Researcher: The target is an Asp23 family protein (cell envelope-related function) from Pseudonocardia, possibly a single domain of it.

Target sequence: MARVIFGDAAVARIAAAVAAEVPGVESLRPDLSQALLGLVGAEPVRGATAAVREGRAEVVLTVVTTLGHNPRDLCVAVQRAVAERLRRETGLVATVTVTVADILL

Starting nanobody: QVQLQESGGGLVQPGGSLRLSCIASGRTLSDYTVGWFRQVPGKERTFVSGIKPSGGSTYYVNSVKGRFTISRDRAKNTVYLQMNSLKPEDTAVYYCAALYLPTLKLYWGQGTQVTVSS

Co-folded model of the target and the binder:
């Protein structure tokens, strides 16, 4: 029986799903670093990029929020939610960087 | 950190060719995935081509396959985009980007204008 190994795409999918659940996250926006990592014939994960190495994950997320949310507090909430979920579901220790690309009215 | 400078843009007729250069300082590009993006005013920046760290493969968006070639010159710490059979729809500002995989940090150049017009 092969062990379950979480690769970059799987971690990015988890991160995107969790980020989308955080109150104040309106949507995820395409991250240009994804274009460099998962190009040509690959299906990129919208708004999330991950690099997995030796029990650790680097995760970059790009989110859109709406007026009425504090962007700094939102970024912290997303970072915490994603890191906690990844630890729980994959055992990986994640460094999560969140960018707010837009604030909608 | 790495600093990127593009050059080689200009005005060219349809069917013509240009070679863009992205020269780096501060760090060697050999350890970076490097790519070219382009942006038309009022639209989002979009992917054109990429090349993985030394020894790695190259990638292209479908609309430029067979016409554009990305390459590295390690001795000059430079990445090129050879652009052949240029079309008016290739008109854009072209940006070089470098991604350091271990940290996912993405660095950008200032851009170079390419205009394809009769």
């Amino acid at each position: 029986m092969a062990r379950v190994i979480f690769g970059d795409a799987a971690v990015a999918r988890i991160a995107a799903a969790v980020a989308a659940e955080v109150p104040g996250v309106e949507s995820l926006r395409p991250d240009l670093s994804q274009a460099l990592l998962g190009l040509v014939g690959a299906e990129p994960v919208r708004g999330a990029t991950a690099a997995v190495r030796e029990g650790r994950a680097e995760v970059v997320l790009t989110v859109v929020t709406t007026l009425g949310h504090n962007p700094r507090d939102l970024c912290v909430a997303v970072q915490r939610a994603v890191a906690e979920r990844l630890r729980r579901e994959t055992g990986l220790v994640a460094t999560v960087t969140v960018t707010v690309a837009d604030i909608l009215l | 950190q790495v600093q990127l400078q593009e050059s080689g843009g200009g005005l060219v007729q349809p069917g013509g060719s240009l070679r863009l250069s992205c020269i780096a300082s501060g760090r060697t590009l050999s350890d970076y995935t490097v790519g070219w993006f382009r942006q038309v005013p009022g639209k989002e920046r979009t992917f054109v081509s990429g090349i993985k760290p030394s020894g790695g493969s190259t990638y292209y968006v479908n609309s430029v396959k067979g016409r554009f070639t990305i390459s590295r010159d390690r001795a000059k710490n430079t990445v090129y985009l050879q652009m052949n059979s240029l079309k008016p729809e290739d008109t854009a500002v072209y940006y070089c980007a470098a991604l350091y995989l271990p940290t996912l940090k993405l660095y950008w150049g200032q851009g170079t204008q390419v205009t394809v017009s009769s």

All structures and binding outcomes here are computed, and none has been tested by experiment.

Numbering each chain sequentially, the first round is V34I+G35M in the binder's CDR1, where both original residues graze target L36. What happens?

Modeller: The pair is predicted to impair binding, and no reliable complex emerges. Added bulk may crowd the helix carrying target L36 or disturb the nanobody's core. The starting design stays.

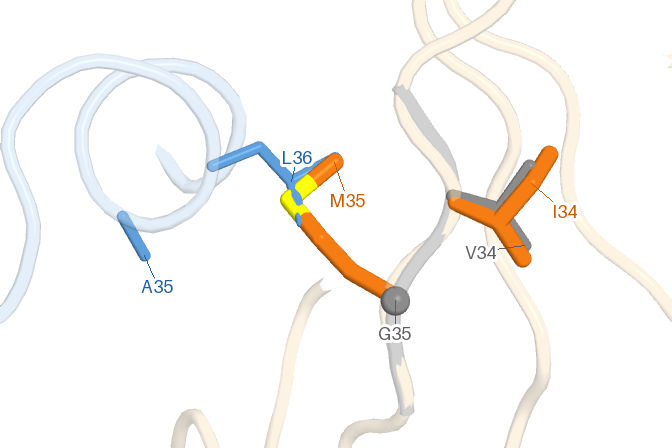
V34I+G35M overlaid on the starting pose near target A35 and L36, with old side chains gray, new ones orange and target residues blue. Here and below, any dashes link polar atoms that lie close in one sampled model; the text counts only contacts that most of the models share.

Researcher: What about K52N in CDR2? The lysine has no consistent contact with the target.

Modeller: It is predicted to improve binding, giving a new best design so far. The asparagine brushes target L39 and V40. A short, neutral side chain probably sits more easily beside these hydrophobic residues than a long, charged one.

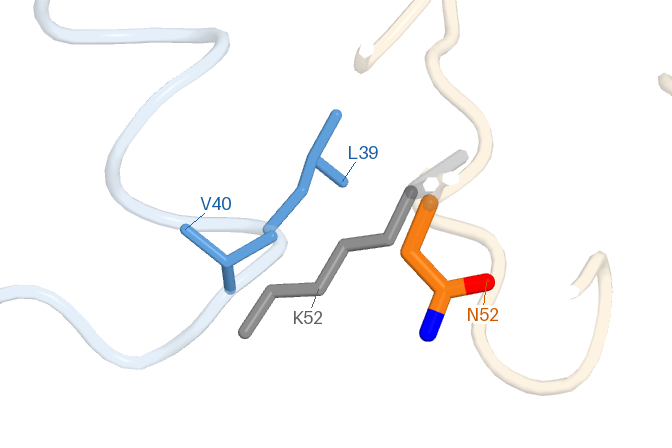
K52N with target L39 and V40.

Researcher: On top of that comes Y59H+L99Y. Binder Y59, in CDR2, skims target L39, while L99, in CDR3, lies against target S33, L36 and L37.

Modeller: Together they are predicted to improve binding, and both carry forward. The histidine sits more firmly on L39, the tyrosine keeps the leucine's partners, and binder framework F47 gains contact with target L36. The rings may cover the helix more snugly, though neither can be credited separately.

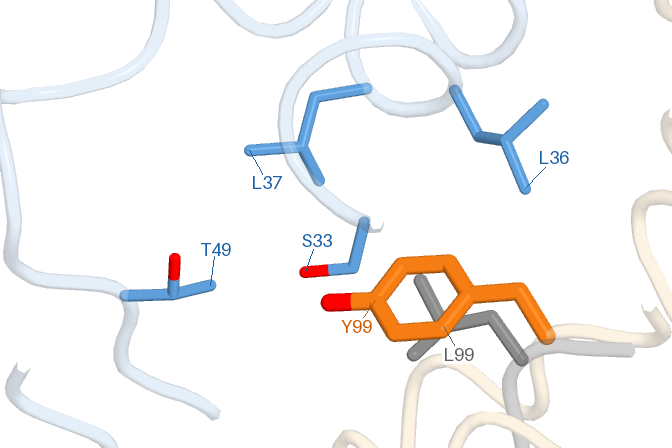
L99Y with target S33, L36, L37 and T49.

Researcher: Next is P53A+L101F. Binder P53, in CDR2, makes no lasting contact, and L101, in CDR3, rests on target V40.

Modeller: This is predicted to improve binding greatly and becomes the best design so far. A53 stays clear of the target, but F101 reaches target D8, L37, V40, A42 and A51. The ring plausibly fills a largely hydrophobic space between helix and strand, although removing the proline could also help by relaxing CDR2.

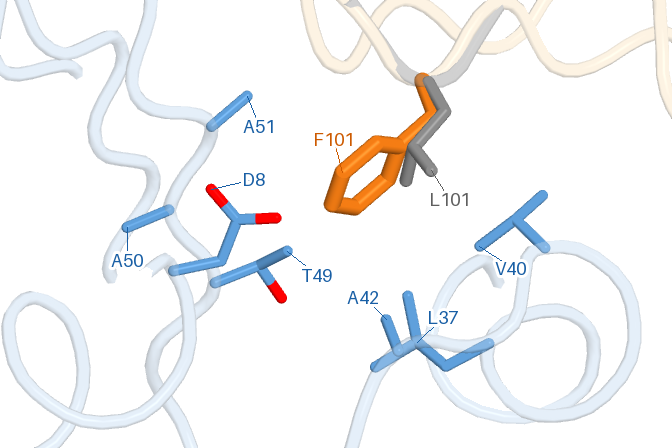
L101F among target D8, L37, V40, A42 and A51.

Researcher: How does G50F+Y99P fare? Binder G50, in CDR2, lightly touches target L36 and L39, and Y99 covers target S33, L36 and L37.

Modeller: It is predicted to impair binding severely, leaving no trustworthy pose, so it is dropped. Phenylalanine may not fit so close to the helix, while proline removes an aromatic surface and constrains CDR3. Either could be responsible.

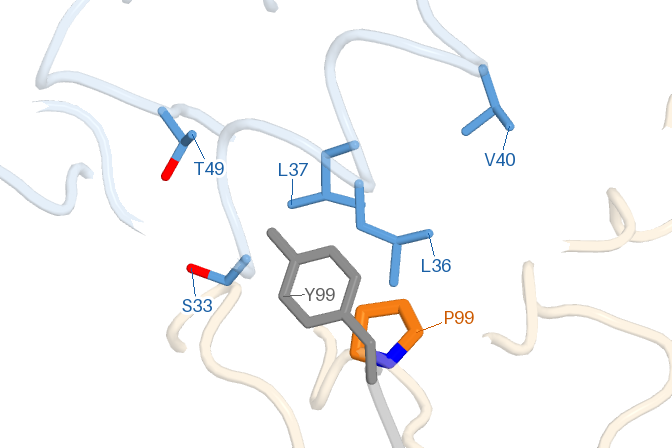
Y99P with target S33, L36 and L37.

Researcher: And T58I+Y99W? Binder T58, in CDR2, just reaches target L39, and Y99 again lies on target S33, L36 and L37.

Modeller: Predicted binding is about the same, so neither is kept. I58 remains peripheral. The tryptophan adds target V40 and T49, but binder F101 loses target L37 and binder L106 loses target L32. The larger ring may gain its contacts at the expense of its neighbours.

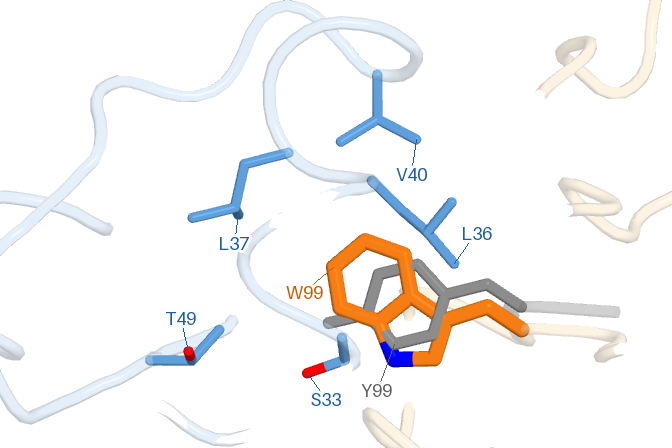
Y99W with target S33, L36, L37, V40 and T49.

Researcher: What does T33W do alone? This CDR1 threonine nestles against target L36, L39 and V40.

Modeller: The mutation is predicted to impair binding sharply, and the binder can no longer be placed with confidence. Those partners are hydrophobic, but the space between them is probably too tight for tryptophan. Threonine stays.

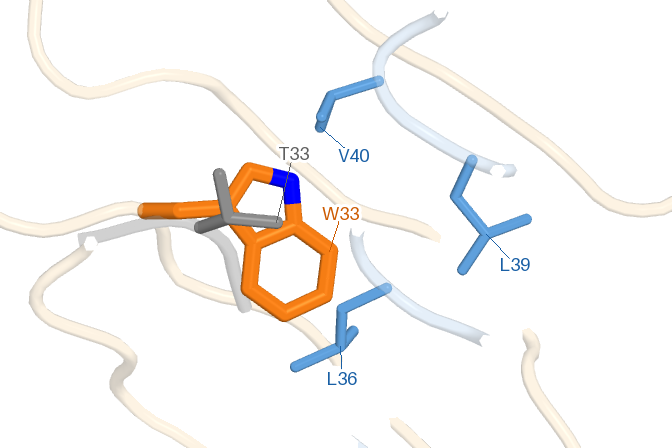
T33W with target L36, L39 and V40.

Researcher: Consider N52Y+S57G in CDR2. Binder N52 now leans on target L39, which S57 only grazes.

Modeller: No dependable complex forms, and the pair is predicted to impair binding heavily. Tyrosine may crowd L39, or glycine may loosen the loop. Both are discarded.

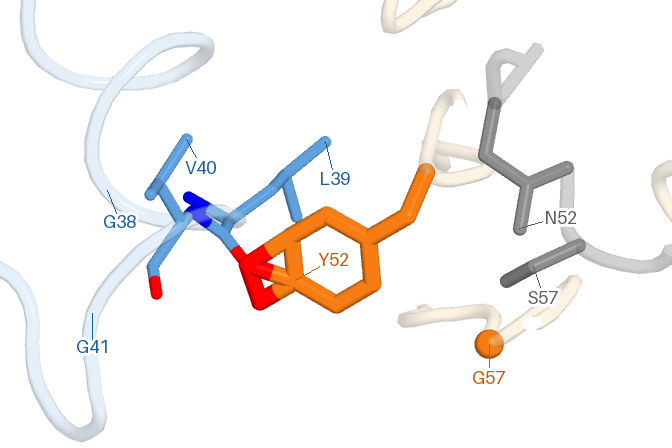
N52Y+S57G beside target G38, L39, V40 and G41.

Researcher: Then G50A+F101Y. Binder G50 skims target L36 and L39, while F101 sits among target D8, L37, V40, A42 and A51.

Modeller: These are predicted to impair binding and are not kept. A50 in the binder makes the same light contacts as glycine. The tyrosine hydrogen-bonds to target D8 and the backbone of target A50, but loses target A51, and binder L106 comes off target L32. The new bonds may not repay the cost of burying a hydroxyl, or the added methyl at binder position 50 may shift the fit.

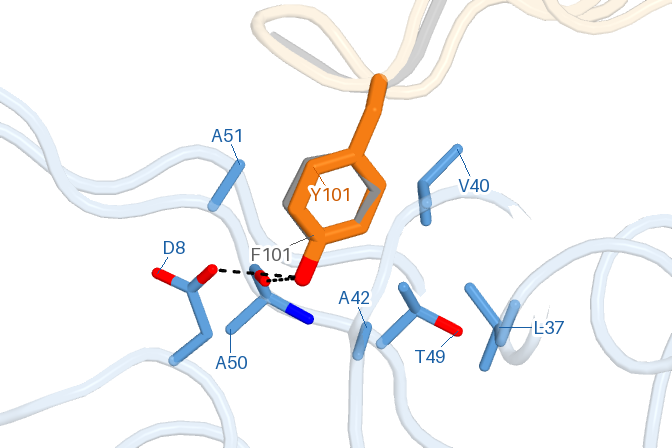
F101Y with target D8, L37, V40, A42, A50 and A51.

Researcher: What of N52V+S57Y? Again, binder N52 rests on target L39, with S57 at its edge.

Modeller: They are predicted to impair binding markedly, with no credible pose, and are set aside. Valine is close to asparagine in size, but branches next to the backbone and lacks a polar group that might support the loop. The bulky tyrosine could equally be the cause.

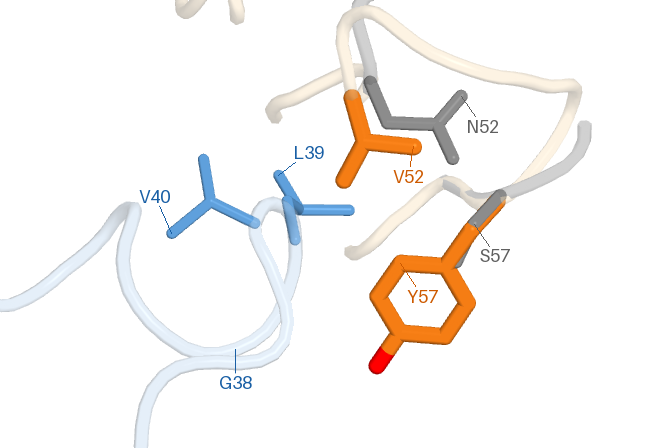
N52V+S57Y overlaid on the earlier pose near target G38, L39 and V40.

Researcher: Now N52F+F101M. Binder N52 contacts target L39, and F101 spans target D8, L37, V40, A42 and A51.

Modeller: This combination is predicted to impair binding badly and is rejected. Its placement is too uncertain to read contacts from. Flexible methionine may fill the ring's space poorly. All three replacements for N52 have also lost the pose, suggesting asparagine matters, though each came with another mutation.

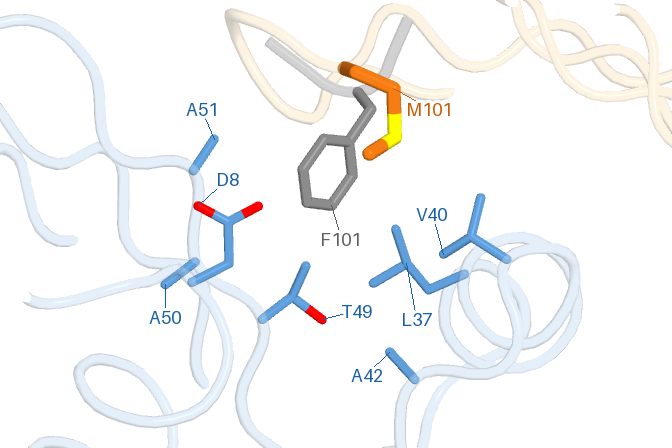
F101M among target D8, L37, V40, A42 and A51.

Researcher: How about G50F+L104V? Binder G50 sits lightly by target L36 and L39. L104, in CDR3, lies across the target's strands, touching T49, A50, A51, E58, V59 and V60.

Modeller: It too is predicted to impair binding severely, without a convincing pose, so the best design so far stands. Valine may be too short to reach into the strands, but G50F appeared in an earlier round that lost the pose and could suffice alone.

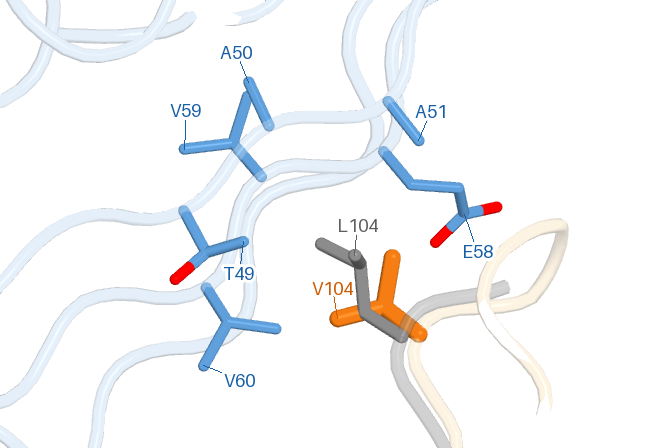
L104V overlaid on the earlier pose by target T49, A50, A51, E58, V59 and V60.

Researcher: And L104G by itself, at the leucine covering target T49 to A51 and E58 to V60?

Modeller: That is predicted to impair binding drastically, and no reliable complex remains. Here the effect belongs to one position. The leucine probably anchors CDR3 to the strands, and glycine both removes that anchor and makes the loop more flexible. Leucine is retained.

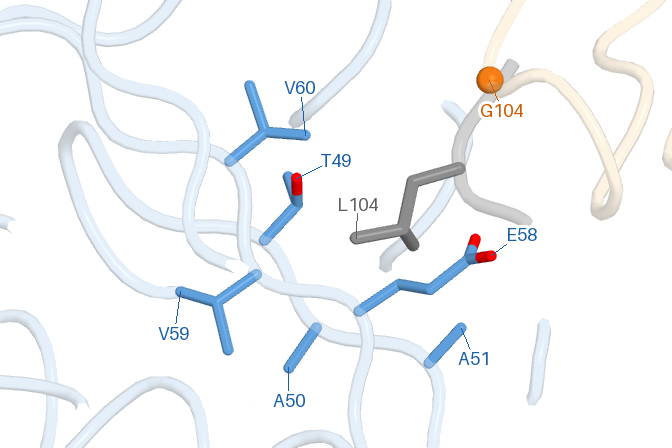
L104G with target T49, A50, A51, E58, V59 and V60.

Researcher: Take S57R+Y99L. Binder S57 brushes target L39, and Y99 covers target S33, L36 and L37.

Modeller: The pair is predicted to impair binding strongly and is dropped. The arginine meets L39 and hydrogen-bonds to the backbone of target G38, but the leucine holds only L36. Binder H59 also loses target L39, and binder L104 loses target V59. One peripheral bond apparently cannot offset thinner packing across the interface.

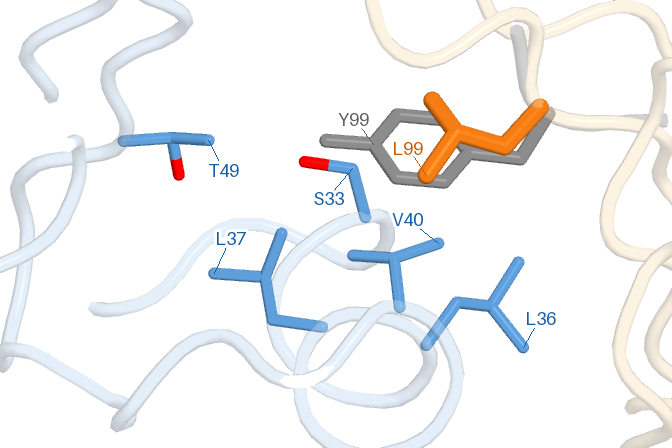
Y99L with target S33, L36 and L37.

Researcher: What happens with Y99L+L106Q in CDR3? Binder Y99 touches target S33, L36 and L37, and L106 touches target L32 and S33.

Modeller: They are predicted to impair binding substantially, so neither stays. The leucine misses L37 and the glutamine finds no stable partner. In the framework, F37 loses target L36 and R45 loses target L32, while binder F101 gains target L36 but loses target D8. Glutamine is probably a poor cover for hydrophobic L32, though the missing tyrosine may contribute too.

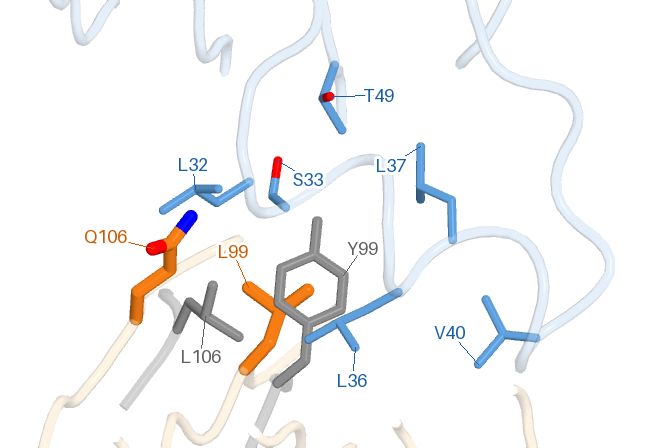
Y99L+L106Q with target L32, S33, L36 and L37.

Researcher: What about T58A? That binder threonine only skims target L39.

Modeller: It is predicted to leave binding essentially unchanged and is not adopted. Alanine makes the same faint contact, as isoleucine did, so this side chain seems to contribute little.

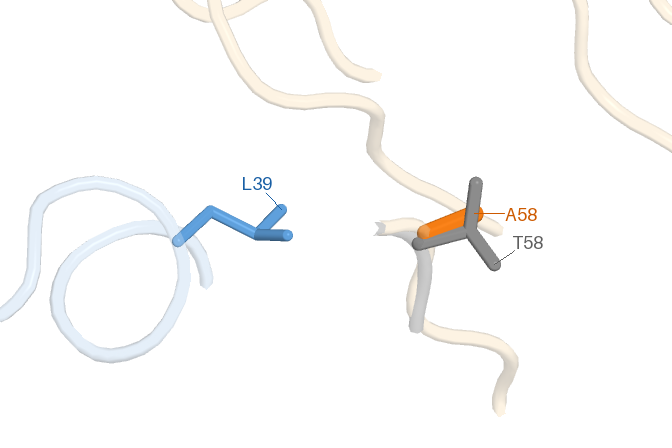
T58A beside target L39.

Researcher: Which design comes out best overall?

Modeller: The one from round four, carrying K52N+P53A+Y59H+L99Y+L101F. Its interface is modelled with confidence, and it is predicted to bind far better than the starting nanobody.

Final sequence: QVQLQESGGGLVQPGGSLRLSCIASGRTLSDYTVGWFRQVPGKERTFVSGINASGGSTHYVNSVKGRFTISRDRAKNTVYLQMNSLKPEDTAVYYCAAYYFPTLKLYWGQGTQVTVSS

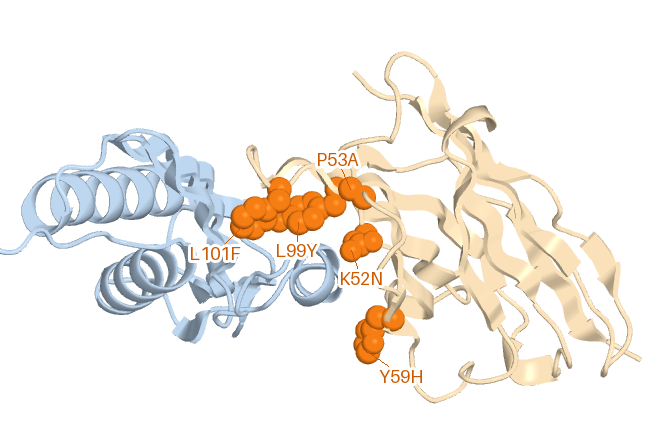
The whole final complex, with the target pale blue, the binder pale orange and side chains that differ from the start as orange spheres.

Researcher: So what does this target want from a binder?

Modeller: The predictions favor close, mostly hydrophobic coverage of its helical stretch from L32 to V40 and the neighbouring strands. Binder framework F37, R45 and W108 join L106 around target L32, while F37 and F47 cover target A35 and L36. In CDR3, they favor an aromatic residue at 99 over the helix, phenylalanine at 101 between helix and strand, and leucine at 104 on the strands. Around target L39, they favor a compact threonine at binder position 33, asparagine at 52 and histidine at 59, while 58 is tolerant.

The clearest things to avoid are tryptophan at binder position 33 and loss of the side chain at 104. Paired mutations also argue, less directly, against enlarging G35 or G50, replacing N52 or S57, or making L106 polar. Neither variant that added hydrogen bonds improved predicted binding, so preserving the hydrophobic fit appears to matter more.